Substitutions in a minibinder against a Planctomycetota methylated-DNA--[protein]-cysteine S-methyltransferase

The target is methylated-DNA--[protein]-cysteine S-methyltransferase from Planctomycetota.

Target sequence: MGQRDNSANSNQQMSIFLTDLGWMGLTGNGNHVYRLTVGHSSDGEVRESICKQQATDHNPPPADADWFPNLRRRLQKYGQGEYVDFSDVQVAFSKLTAFQESVISATRAIEYGQTVSYGELAELAGYPRAARAVGTVMSSNPFPILIPCHRVVASGGKLGGYSAPQGISLKENLLAMEAEAVRG

Starting binder sequence: QLWTLAEAERRLRRAAEAAERGDEEEQRRILEELRENAGLPERHFGRLEEMLSVFSTRGIPPNSRRGRFLLRVLRVMFLNYGLPAAERRQ

Folding the sequences together gives this model.
Amino acid sequence: MGQRDNSANSNQQMSIFLTDLGWMGLTGNGNHVYRLTVGHSSDGEVRESICKQQATDHNPPPADADWFPNLRRRLQKYGQGEYVDFSDVQVAFSKLTAFQESVISATRAIEYGQTVSYGELAELAGYPRAARAVGTVMSSNPFPILIPCHRVVASGGKLGGYSAPQGISLKENLLAMEAEAVRG
Amino acid sequence: QLWTLAEAERRLRRAAEAAERGDEEEQRRILEELRENAGLPERHFGRLEEMLSVFSTRGIPPNSRRGRFLLRVLRVMFLNYGLPAAERRQ
Repeated sequence: MGQRDNSANSNQQMSIFLTDLGWMGLTGNGNHVYRLTVGHSSDGEVRESICKQQATDHNPPPADADWFPNLRRRLQKYGQGEYVDFSDVQVAFSKLTAFQESVISATRAIEYGQTVSYGELAELAGYPRAARAVGTVMSSNPFPILIPCHRVVASGGKLGGYSAPQGISLKENLLAMEAEAVRG
Repeated sequence: QLWTLAEAERRLRRAAEAAERGDEEEQRRILEELRENAGLPERHFGRLEEMLSVFSTRGIPPNSRRGRFLLRVLRVMFLNYGLPAAERRQ
């Protein structure tokens, strides 16, 4: 259910919208999300990011439409600092290994306002010696926020890296926002 | 007749409790019920069994921070890979 057929990009829908965390782009079909791109300074940046990823099939990008309004509203509320749980959102991956599926499932289980280390996550995913490989899965996450890779941190609470355009600055902001909401 | 998510979650917690205390017969019985009633594809069910065994091999109490996290991982598997297929069989 979570896998997509890349040859069917012609059925893809796209929403571009503003949140308190910056502009976001949400692509997918029906209730399946194919990509979420976040942290952009303008709608043009979002469109460019999505078009760059689709250029290889020469299809025109889809028109901007509010195709998944429930998820858009949830992402906007999350950006305002509200508690939102995205673990129910159907995301579409290309084919994943058993390791990648386990790591993603474990990452999706990290609650709002909580963190785990790369080593802890590897252990809980059933691959106790694979912390570096967990980092690789996190760095290529096409669904930031929905798969909350920002909640995976280095030992001792240090941040590590982050794959969004704003990099570690966005990770710091997301963690601070969530920590403040849990306190309030 | 497939279980609701709440029914599956209750069995997962009971299975984790059985695993942690070493009650292999109860754990096996609950796993058989989950396999039959929860609608999770076999390739994901094998992973569920491996993750559930962590409660016994690591001695993790289900009500601990790590135990609750692990139960949430198992719940996420049902949310993402199980229940929509189960609902279609009605």

All structures here are predicted, and every statement about binding is computed from them rather than measured.

Step 1. R66A shortens an arginine in binder helix 4 that only grazes target E123. Computed binding is essentially unchanged, and the starting design remains the running best. The alanine just reaches target L124, and the long side chain appears to contribute little in this design.

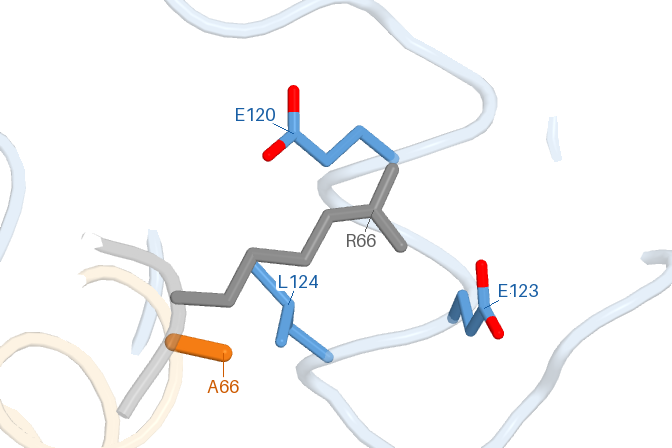
R66A near target E120, E123 and L124, with the old side chain in gray, the new one in orange and target residues in blue. In every panel, a dashed line is a polar contact in that particular model; the text goes by what most predictions agree on, which may be fewer bonds.

Step 2. R72V replaces a helix 4 arginine that hydrogen-bonds to the backbone of target A109 and lies against target E111, forming a salt bridge. The variant ranks far worse and is dropped. It has no reliable placement on the target, probably because valine supplies neither the reach nor the charge for those interactions.

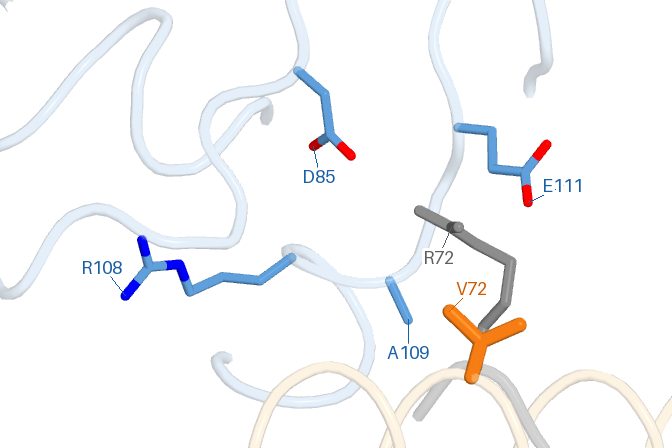
R72V with target R108, A109 and E111.

Step 3. M77N alters a helix 4 methionine in only light contact with target S105. Computed binding falls sharply, so methionine stays. The complex is no longer modelled with confidence. So slight a contact does not explain the loss, though the methionine may support the binder's own fold.

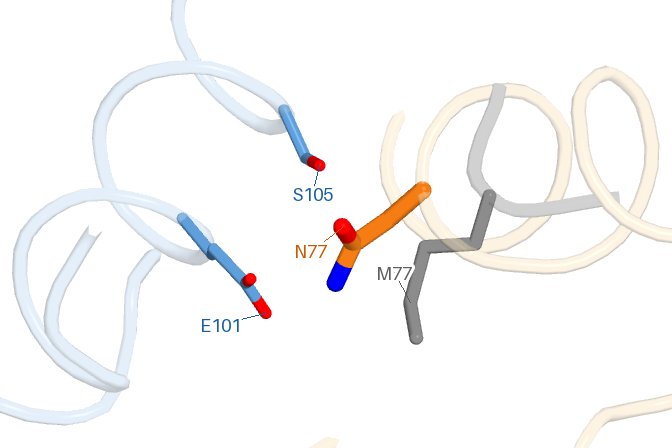
M77N, overlaid on the earlier pose, beside target E101 and S105.

Step 4. V73N puts an amide in place of the helix 4 valine that rests on target S105, A106 and A109. This design is predicted to bind far worse and is set aside. No dependable pose emerges, plausibly because burying a polar group against two alanines leaves its hydrogen bonds unsatisfied.

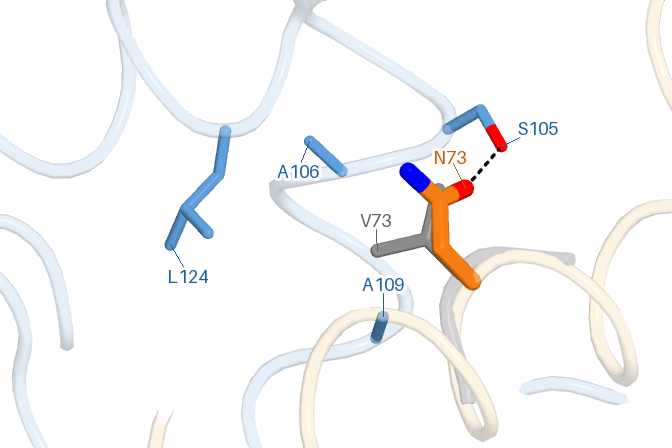
V73N facing target S105, A106, A109 and L124.

Step 5. N80S shortens the helix 4 asparagine that hydrogen-bonds to target R108. It ranks worse than the running best, which is still the starting design. The binder's position becomes uncertain; serine can form hydrogen bonds but may be too short to keep this one.

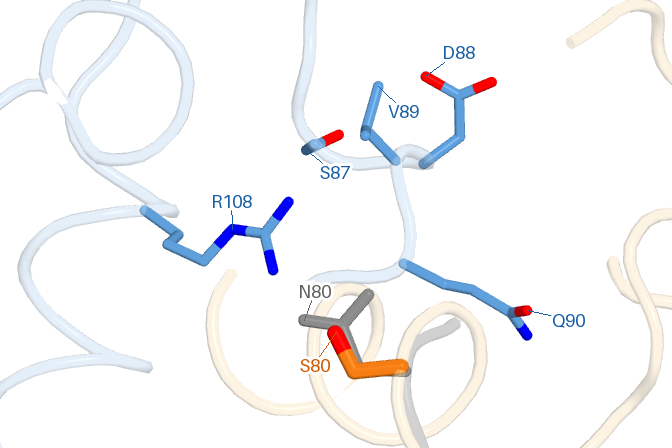
N80S near target S87, V89 and R108.

Step 6. V73I adds a methyl group to the helix 4 valine seated on target S105, A106 and A109. Computed binding goes up by a large margin, and the variant becomes the running best. Isoleucine keeps those contacts and also reaches target L124, suggesting that it fills this mostly nonpolar patch more completely.

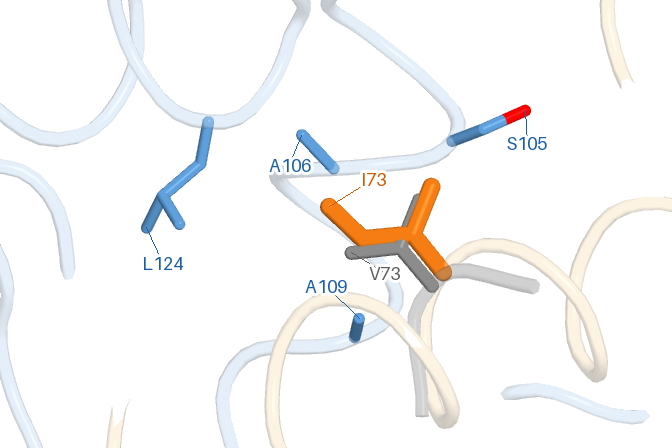
V73I facing target S105, A106, A109 and L124.

Step 7. R47N changes an arginine in binder helix 3 that, in the running best, hydrogen-bonds to target S102 and the backbone of A125. The result ranks worse and is not kept. Asparagine only brushes target A98, E101 and S102. Elsewhere, binder H44 and Y81 gain contacts with target E101, and binder R88 hydrogen-bonds to target Q90, but these apparently do not make up for the arginine's bonds.

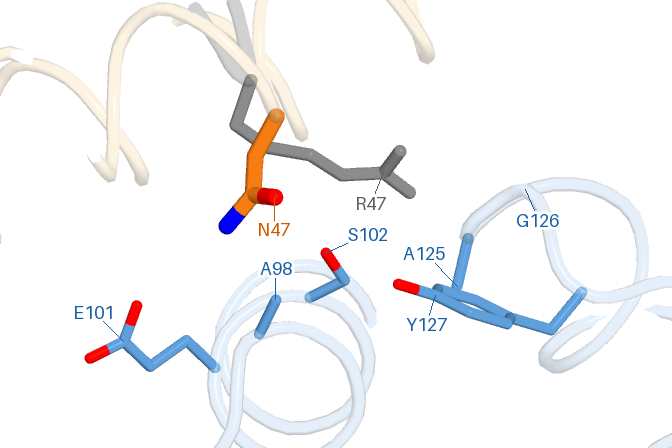
R47N among target A98, E101, S102 and A125.

Step 8. E50R reverses the charge of a helix 3 residue with no consistent target contact. The design is predicted to bind better and, carrying V73I as well, becomes the running best. Arginine lies against target loop residues G126 and Y127 and hydrogen-bonds to the G126 backbone. Binder H44 and R47 gain contacts with target E101, as does binder M51 with target S102, so the benefit may come partly from better seating of the whole helix.

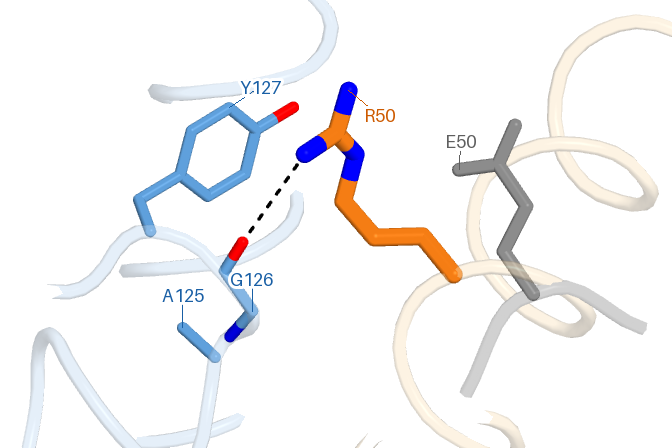
E50R beside target A125, G126 and Y127.

Step 9. I73L exchanges the helix 4 isoleucine, now touching target S105, A106 and A109, for its isomer. Computed binding drops steeply, and isoleucine is retained. Leucine touches the same residues, but the binder shifts: H44 loses its bond to target E101, and R47 its packing against target A98 and E101, while binder F69 and N80 meet target A106 and M1, respectively. The site seems to prefer a nonpolar side chain branched at the beta carbon, as valine and isoleucine are.

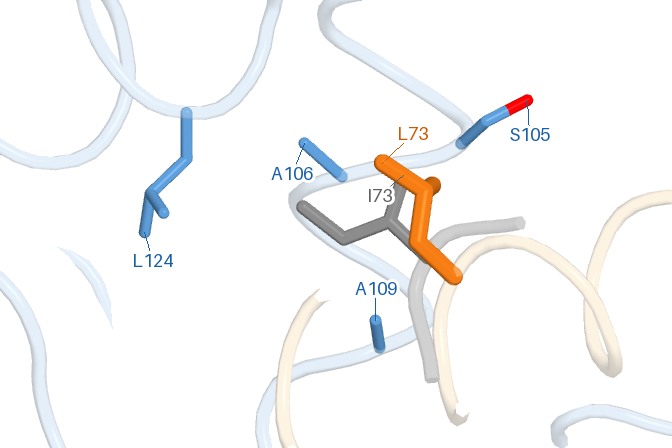
I73L facing target S105, A106, A109 and L124.

Step 10. H44F replaces the helix 3 histidine that hydrogen-bonds to target E101. The variant ranks worse and is discarded. Phenylalanine finds no lasting partner. Binder R50 gains a hydrogen bond to target Y127, but binder M51 loses target S102, and binder F69 loses target V116 and L121. The missing polar contact and the looser packing may both contribute.

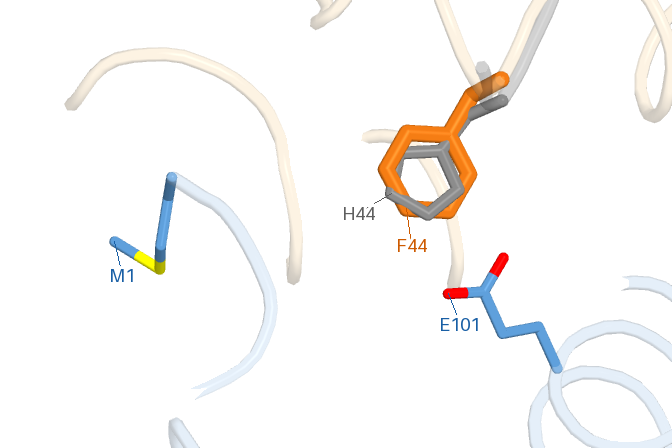
H44F with target M1 and E101.

Step 11. Q90R changes the binder's last residue, which lies in a loop and makes no regular contact with the target. Computed binding holds level, and the running best stands. The arginine is likewise unengaged, which probably explains why the added charge matters little.

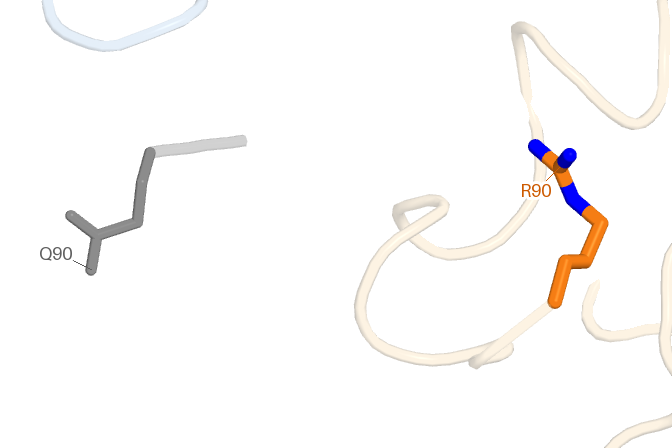
Q90R, with the old binder overlaid on the new pose and no target residue near enough to draw.

Step 12. R47L removes the helix 3 arginine, which now lies against target A98 and E101, forms a salt bridge with E101, and hydrogen-bonds to the E101 backbone and to S105. The two designs rank about equally, so the substitution is not carried forward. Leucine keeps only the A98 contact. Binder R43 gains a bond to the backbone of target L96, while binder R50 stops packing against target G126. The arginine's polar contacts thus seem to bring little net benefit here.

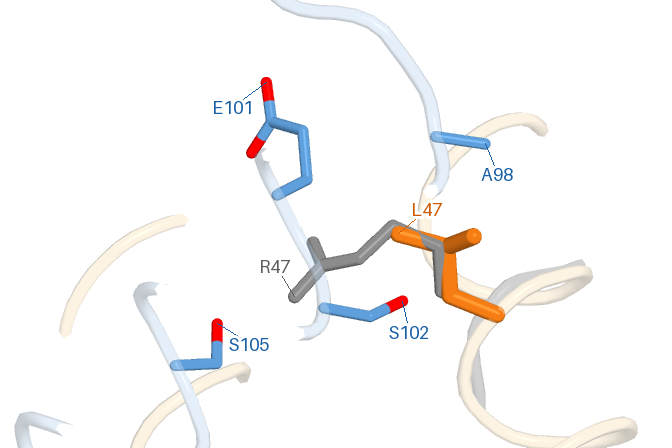
R47L among target A98, E101, S102 and S105.

Step 13. R50H swaps out the helix 3 arginine that rests on target G126 and Y127 and bonds to the G126 backbone. Predicted binding is much the same, and arginine stays. Histidine reproduces these contacts, suggesting that they do not require a full positive charge. Binder N80 picks up target M1, and binder H44 loses its bond to target E101 without evident cost.

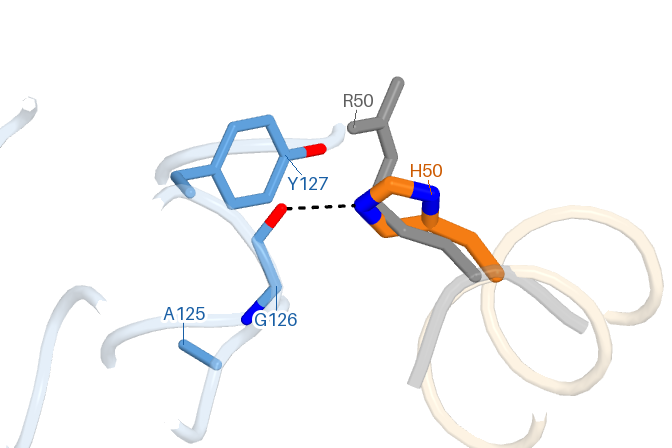
R50H beside target A125, G126 and Y127.

Step 14. R89F replaces an arginine in the binder's terminal loop that has no stable partner on the target. The ranking hardly moves, leaving the running best in place. Phenylalanine settles against target H32, but a contact from a presumably mobile tail may be worth little.

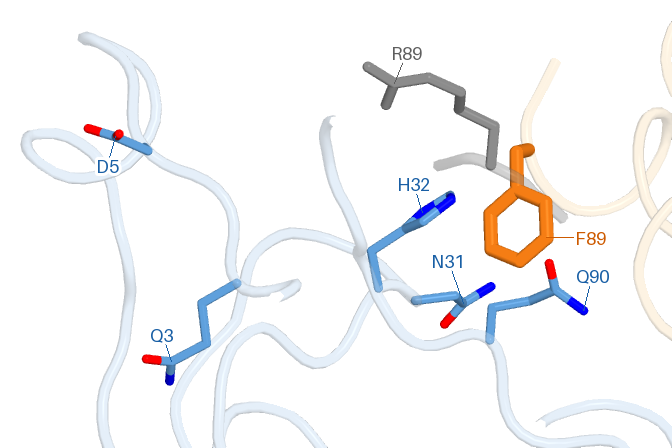
R89F near target N31, H32 and Q90.

Step 15. N37A trims an asparagine in binder helix 2 that makes no persistent target contact. Computed binding goes down, and asparagine is kept. Alanine does not engage the target either, so the contacts leave this result unexplained.

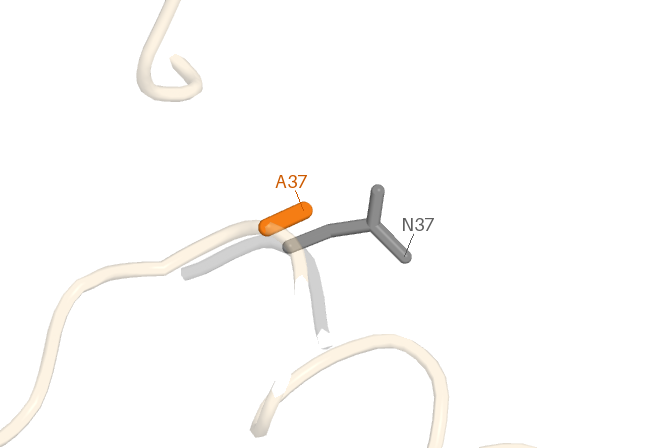
N37A, with no target residue near enough to draw.

Step 16. R47N is now made with R50 present, replacing the helix 3 arginine that contacts target A98, E101 and S105. The variant ranks better and becomes the running best. Asparagine sits against target A98 and hydrogen-bonds to its backbone and to target S102, while binder R50 moves its hydrogen bond from target G126 to Y127. The parent differs from that of step 7 only by E50R, which may position the helix so that the shorter side chain can reach its partners.

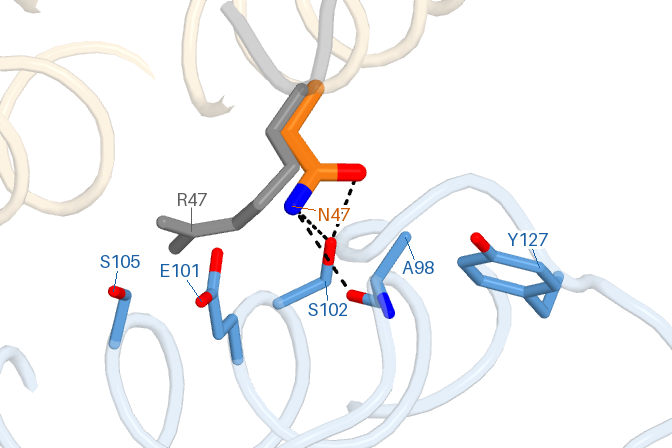
R47N among target A98, E101, S102, S105 and Y127.

Step 17. V76H introduces an imidazole ring at the helix 4 valine that nestles against target S105, R108 and A109. The design is predicted to bind far worse and is not retained. Its binding mode is unresolved, and histidine is probably too bulky or too polar for this close contact.

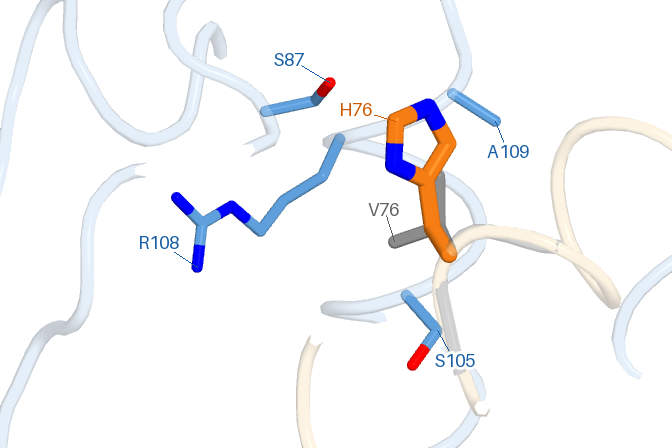
V76H, overlaid on the earlier pose, with target S105, R108 and A109.

The best design overall is that of step 16, which carries R47N, E50R and V73I and ranks far better than the start, with a confidently predicted interface.

Final binder sequence: QLWTLAEAERRLRRAAEAAERGDEEEQRRILEELRENAGLPERHFGNLERMLSVFSTRGIPPNSRRGRFLLRILRVMFLNYGLPAAERRQ

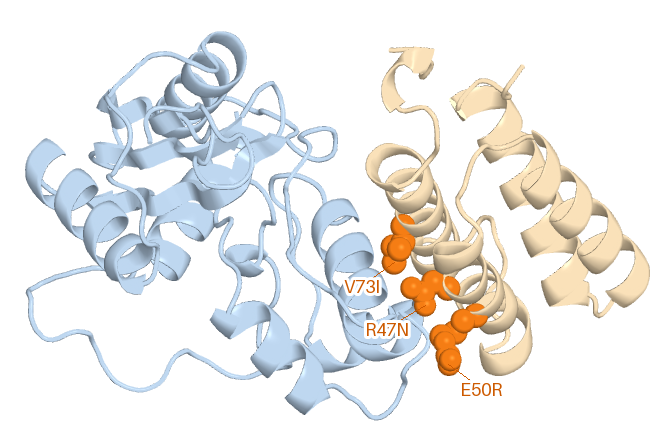
The final complex, with the target in pale blue, the binder in pale orange and the side chains that differ from the start as orange spheres.

The predictions favor a binder whose helix 4 fits closely against target S105, A106 and A109. Binder position 73 needs a beta-branched nonpolar side chain, preferably isoleucine, and position 76 does better with compact valine than with histidine. Around them, the models favor binder R72 for target E111 and the A109 backbone, binder N80 for target R108, and methionine at 77. Binder F69 covers target A109, I110, V116 and L124, and binder R58 pairs with target E123, although neither is varied here.

On binder helix 3, the predictions favor arginine or histidine at 50, against target G126 and Y127, and histidine over phenylalanine at 44. Asparagine at 47, bonded to target A98 and S102, is favored alongside R50 but disfavored alongside E50. Changes to avoid are asparagine or leucine at 73, histidine at 76, asparagine at 77, and the shorter replacements tried for R72, N80 and N37. The substitutions at binder positions 89 and 90 make little difference to computed binding.